Target, the gamma-butyrobetaine hydroxylase-like N-terminal domain-containing protein from Burkholderiales genera incertae sedis: MPSPTPRTDWPQAIVLHKLSRVLELTYADGNQYLLPFELMRVFSPSAEVRGHGPGQETLQTGKRLVEIDSVMQVGNYAIQPHFSDGHDSGIYSWDYLHFLGQNQESLWADYLNRLQAAGADRDAPMPEATSNAHHCSSH

Starting minibinder, 69 residues: QKLLAFLLPSLKLNADEIRIILFRRKDKKGDTTFFFVYVIVYEDPGGDRYEVVYYKEDGKIYEYILRKR

A model of the two together, with the target as the first chain:
């Protein structure tokens, strides 16, 4: 007896459109979503972006032109995009990809509202993270 | 046909699109598993279209060049 399975089917195909910077999801039922790379990046599910709970999210800026260089498989449940800004810690489950597809307009409006509330510029560069780049990892 | 390791990174960076096709199969327990088949699509300045196919299985990379027209 199968346990409750996710209600969303996995995509049958994922296409990175590198010139237009969108990821295309195609499902068996013919449904198709086009997710801008920027949307995916600013809503990355990684702890670096999401934090450790509600209200701890780190507002992402400067991601308008981000690329996805490649996509890795994670188990049987997710993908791991490698973004051109070096962000590769986001694990996008099949459910999360479908959620982004279904809700992209409202999510983008929420992002713009967060920018306005913070007085932030969508195109401002993120502060550089240089601390662990000092190669103290020789252990 | 085998895609050389140094060629694959260049193709990923210069491709017009990268297609990922999810193929399902069953393991010995009957559980659904996936493997990804990557198709890198590149059209050179002369108009020739290349489709380079690779996939990874059990930690090994298998590659073909699916020729254009």

The site centres on a target strand running from Gln12 to His17, with Trp10, Val71, Gln73, Asn76, Ile79 and Trp94 nearby. The binder's first strand pairs with it through backbone hydrogen bonds, while its second strand lies by Gln73 and Asn76. All structures and binding outcomes here are computed, not measured. Each trial mutates the current lead, initially the starting binder, and is compared with it.

Problem. What do I20V and Y38L, one on each binder strand, do?

Solution. Predicted binding is greatly reduced, and no reliable pose emerges. Ile20 lies against target Ile14 and Val71, and Tyr38 hydrogen-bonds to Val71's backbone. Valine has less reach and leucine has no hydroxyl, so either could be responsible.

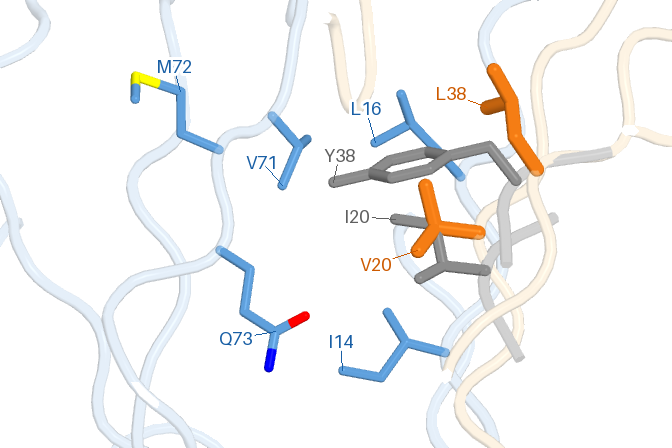
I20V and Y38L near target Ile14 and Val71, with old side chains gray, new ones orange and target residues blue. These views use one predicted model apiece and draw its polar contacts as dashes; the text counts only contacts that most of the models share.

Problem. What about L7I in the binder's first helix and L22I on its first strand?

Solution. Predicted affinity is higher, and this becomes the current lead. Ile22 keeps leucine's contacts with target Ile14 and Trp94 and its backbone bond to Gln12, and adds Trp10 and Pro11. Its branching may suit both the strand and this hydrophobic patch. Position 7 has no lasting target contact, though it could contribute indirectly.

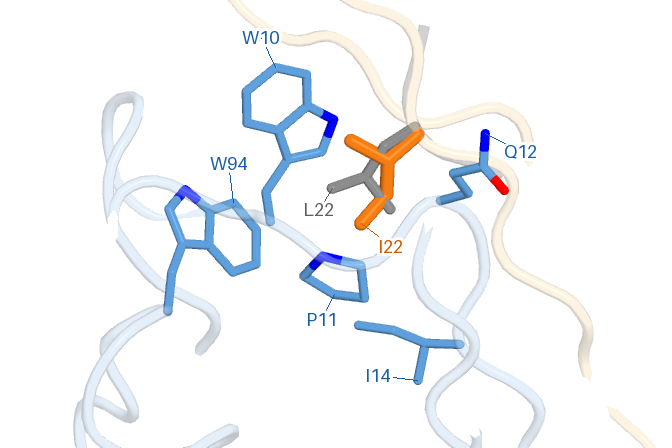
L22I beside target Trp10, Pro11, Ile14 and Trp94.

Problem. How do R19K and F34M, on the first and second strands, fare?

Solution. Predicted affinity decreases. Lys19 rests on target Val15 as arginine does. Met34 retains phenylalanine's contacts with Trp10 and Asn76 and adds packing against Gln73 and Trp94, so the contacts do not explain the loss.

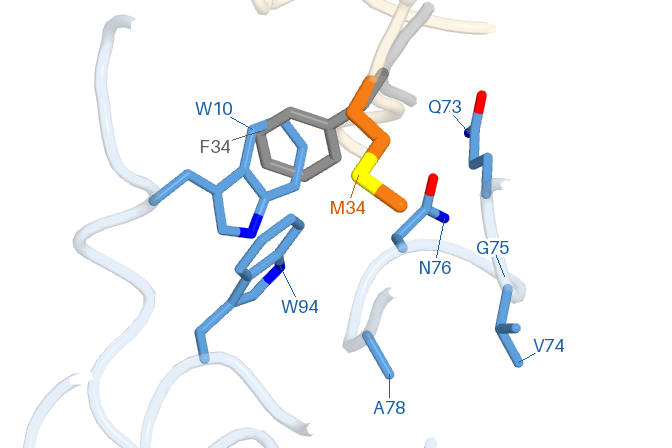
F34M among target Trp10, Gln73, Asn76 and Trp94.

Problem. What follows from I22L together with T32N on the second strand?

Solution. The predicted loss is large, with no dependable pose. Leucine gives up Ile22's fit around target Trp10 and Pro11, while Thr32 only grazes Asn76. Since the starting binder docks with Leu22, replacing strand-favoring threonine may also matter.

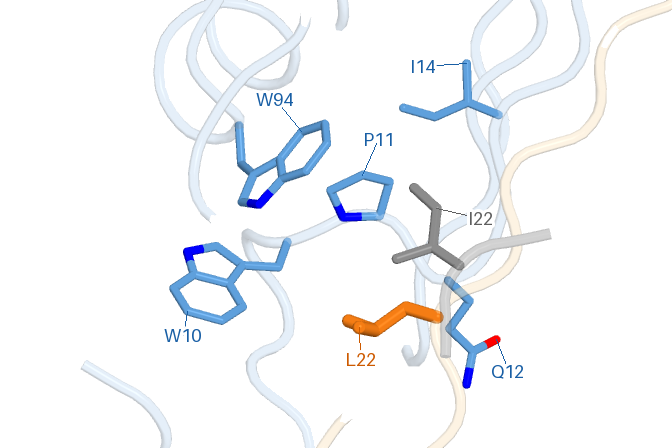
I22L near target Trp10, Pro11 and Trp94.

Problem. What happens with E17A and R24Q, both on the first strand?

Solution. Predicted binding is reduced. Glu17 lies against target Val15, whereas Ala17 merely brushes Val15, Leu16 and Lys18. Gln24 still meets Trp10, but without arginine's positive charge, which can favor an aromatic face. Either change could cost affinity.

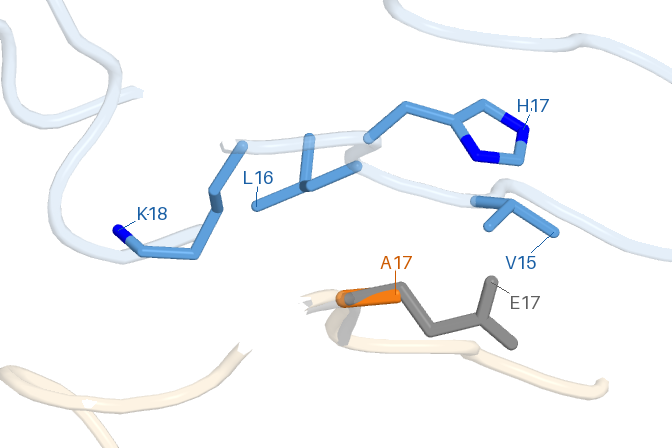
E17A alongside target Val15, Leu16 and Lys18.

Problem. Are F34V and F36N, on the second strand, expected to help or hurt?

Solution. They are expected to hurt badly, and the complex cannot be modelled reliably. Phe34 covers target Trp10 and Asn76, and Phe36 covers Gln73, Ile79 and Trp94. Smaller side chains, one of them polar, probably leave this largely hydrophobic surface poorly filled.

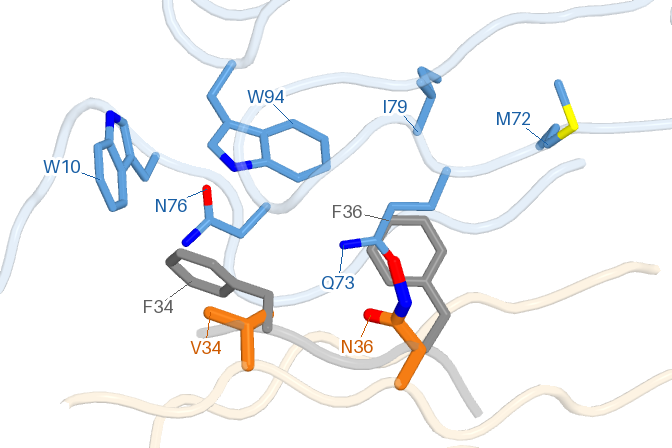
F34V and F36N facing target Trp10, Asn76, Ile79 and Trp94.

Problem. What do A5R in the helix and D16I on the first strand bring?

Solution. They bring a predicted gain and are carried forward. Ile16 preserves aspartate's backbone bond to target Lys18 and adds packing on Leu19, a plausible benefit, although binder Lys12 loses its backbone bond to Lys18. Position 5 makes no regular target contact before or after.

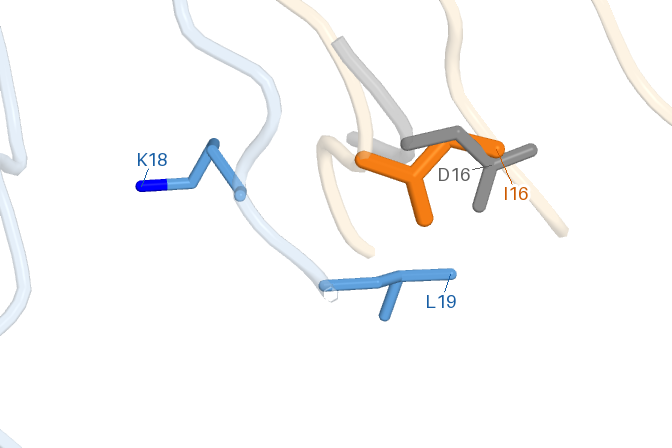
D16I next to target Lys18 and Leu19.

Problem. How does E17D combine with F36W?

Solution. Predicted affinity falls sharply. The shorter Asp17 leaves target Val15, while Trp36 gains Val71, Met72 and a hydrogen bond to Gln73 but loses Trp94. The binder shifts: Ile20 and Ile22 now pair with target Leu16 and Ile14, and Ile16 loses Lys18 and Leu19. The strand appears to have slipped out of register.

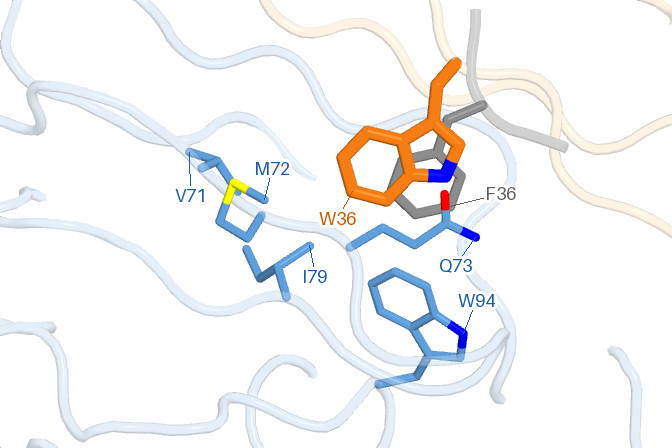
F36W among target Val71, Met72, Gln73, Ile79 and Trp94.

Problem. What if I22V is paired with F34W?

Solution. Predicted binding is much reduced. Val22 keeps the backbone bond to target Gln12 but loses the packing on Pro11, Ile14 and Trp94. Trp34 still touches Trp10 and Asn76, yet the backbone bonds to Gln73 and Asn76 vanish, as does binder Tyr38's bond to Val71. Valine may be too small and tryptophan too bulky.

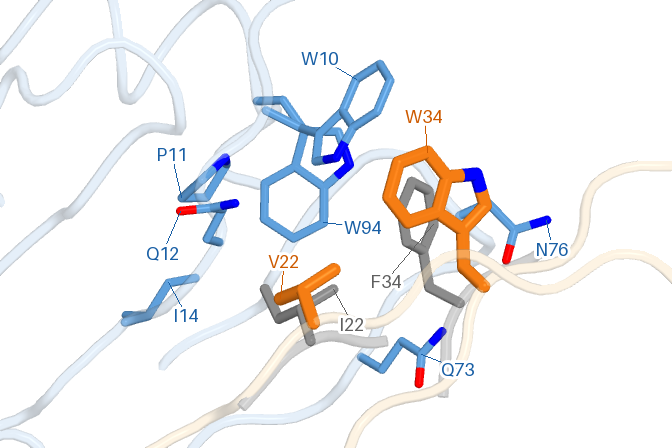
I22V and F34W around target Trp10, Ile14, Asn76 and Trp94.

Problem. What comes of E17T and R19N on the first strand?

Solution. A large predicted loss follows, without a trustworthy pose. Binder Glu17 and Arg19 both lean on target Val15, and shorter polar side chains may be unable to cover it.

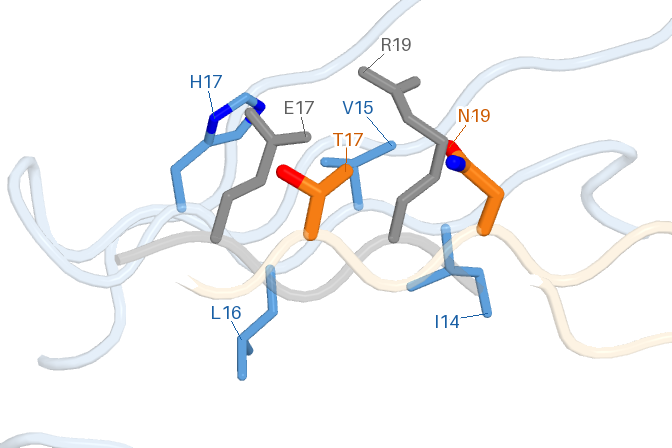
E17T and R19N near target Val15 and His17.

Problem. How do A15R and I21V, on the same strand, affect binding?

Solution. Predicted affinity is far lower. Ala15 sits against target Lys18, but Arg15 only skims Lys18 and Asp69, perhaps hindered by its size or by lysine's like charge. Position 21 just grazes Gln12 either way. Elsewhere, binder Ile18 loses its packing on Leu16, Thr33 leaves Asn76, and Phe34 loses its backbone bond to Gln73.

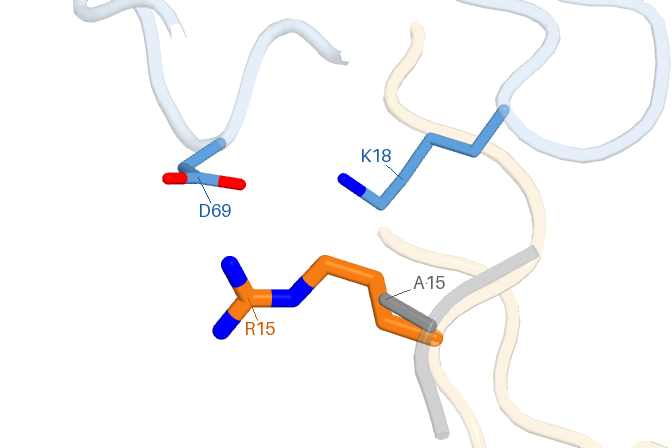
A15R by target Lys18 and Asp69.

Problem. What is the effect of I16H with I20V?

Solution. Predicted affinity drops steeply, and the pose is uncertain. Ile16's contact with target Leu19 is at stake, as is Ile20's with Ile14 and Val71. Both trials containing I20V fare badly, which suggests that isoleucine's extra carbon matters, though neither isolates it.

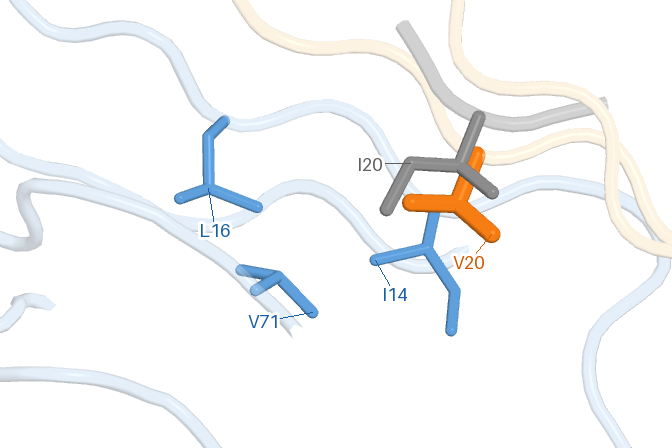
I20V near target Ile14, Leu16 and Val71.

Problem. What do E17L and I21L do to the first strand's binding?

Solution. They cause a heavy predicted loss, leaving no credible pose. Leucine could in principle cover target Val15 as Glu17 does, and Ile21 hardly meets Gln12, so these contacts offer no clear explanation.

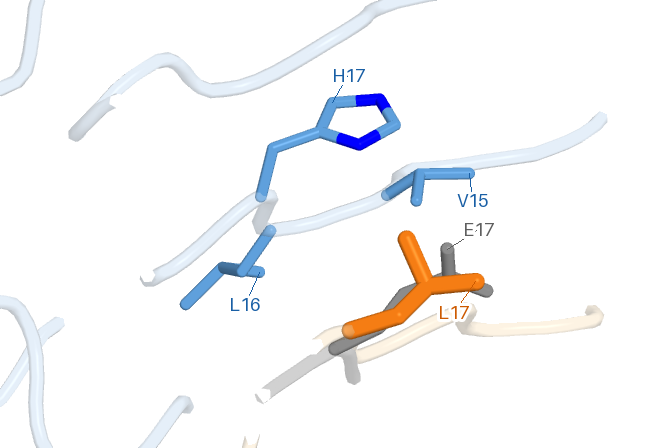
E17L, laid onto the earlier design's pose, beside target Val15 and His17.

Problem. How do I18F and I22W fare on that strand?

Solution. Predicted binding is severely reduced, with no convincing pose. Ile18 fits against target Leu16 and Lys18, and Ile22 against Pro11, Ile14 and Trp94. Both also make backbone bonds to the target strand, which bulky rings might pry apart.

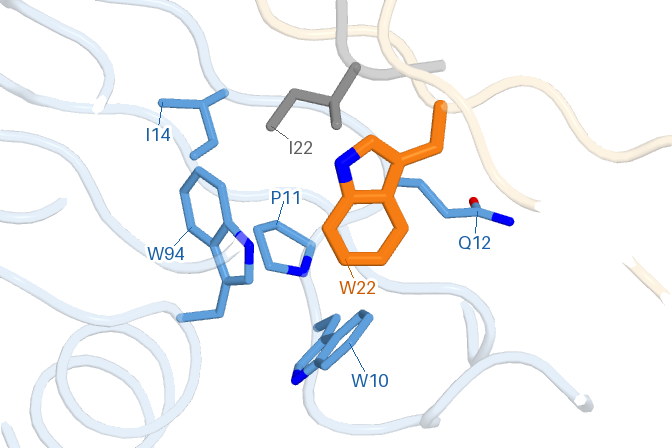
I22W near target Pro11, Ile14 and Trp94.

Problem. What happens with P9K in the helix and I21F on the first strand?

Solution. Predicted affinity increases, giving a new current lead. Where Ile21 only brushes target Gln12, Phe21 lies over Ala13, whose small side chain probably leaves room for a ring. Binder Ile22 also regains contact with Trp10, which had lapsed. Position 9 stays off the interface, but removing proline may steady the helix.

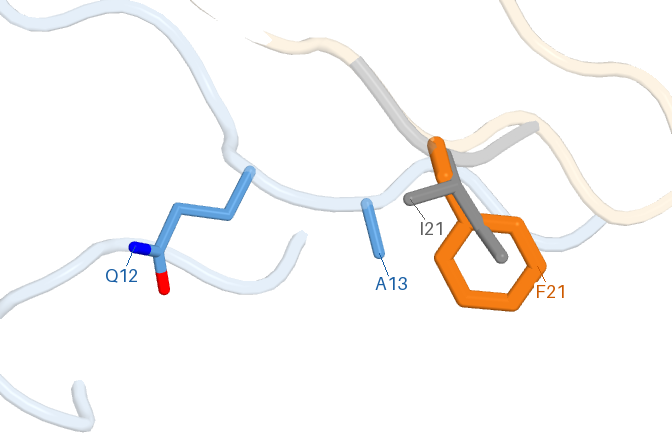
I21F beside target Gln12 and Ala13.

Problem. What about K2Y in the helix with I16Q?

Solution. Predicted binding is essentially unchanged, so the current lead stays. Gln16 matches isoleucine's backbone bond to target Lys18 and packing on Leu19, suggesting that this position need not be strictly hydrophobic. Position 2 has no stable contact. Binder Lys12, Leu13 and Phe34 gain target Lys18, Asp69 and Trp94, respectively, while Glu17 loses Val15.

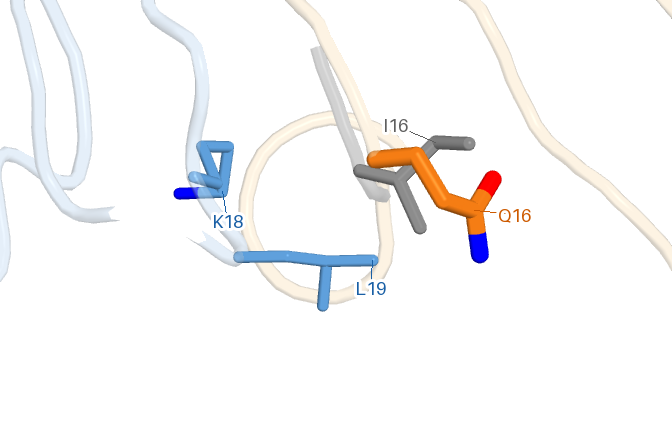
I16Q next to target Lys18 and Leu19.

Problem. What results from L8I in the helix and F34L on the second strand?

Solution. Predicted binding is improved, and both mutations are kept. Leu34 preserves phenylalanine's packing on target Trp10 and Asn76 and backbone bonds to Gln73 and Asn76, while reaching Trp94. Binder Glu17 gains a hydrogen bond to His17, and position 8 remains without steady contact. Met34 also reaches Trp94 in a predicted loss, so that contact alone does not guarantee a gain.

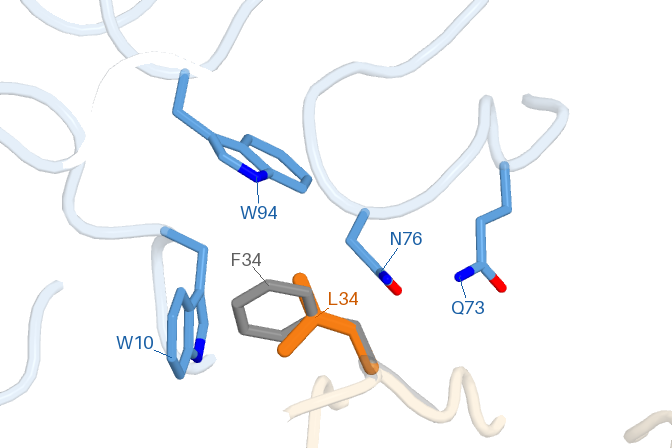
F34L among target Trp10, Gln73, Asn76 and Trp94.

This is the best design overall, with a confidently modelled interface and far better predicted binding than the start. It carries A5R, L7I, L8I, P9K, D16I, I21F, L22I and F34L: QKLLRFIIKSLKLNAIEIRIFIFRRKDKKGDTTLFFVYVIVYEDPGGDRYEVVYYKEDGKIYEYILRKR

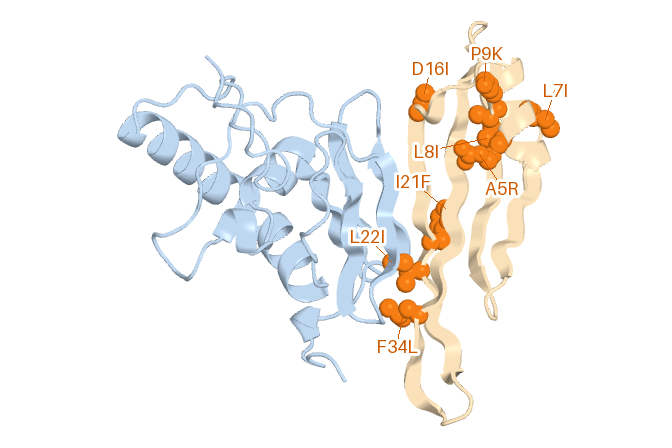
The final complex, with the target pale blue, the binder pale orange and side chains differing from the start as orange spheres.

The predictions favor a binder strand held in register, with positions 16, 18, 20 and 22 bonded to the backbone of target Lys18, Leu16, Ile14 and Gln12. Isoleucine suits binder positions 18, 20 and 22, while position 16 accepts isoleucine or glutamine against target Leu19. The best model also has a small Ala15 by target Lys18, long Glu17 and Arg19 over Val15, Phe21 over Ala13, and Arg24 on Trp10.

On the second strand, the predictions favor Leu34 between target Trp10 and Trp94, Phe36 against Ile79 and Trp94, and Tyr38 bonded to Val71's backbone. They argue against shortening binder positions 17, 19, 20, 22 or 36, putting arginine at 15, or introducing phenylalanine at 18 or tryptophan at 22, 34 or 36. Because every trial pairs mutations, each of these single-position preferences remains an inference.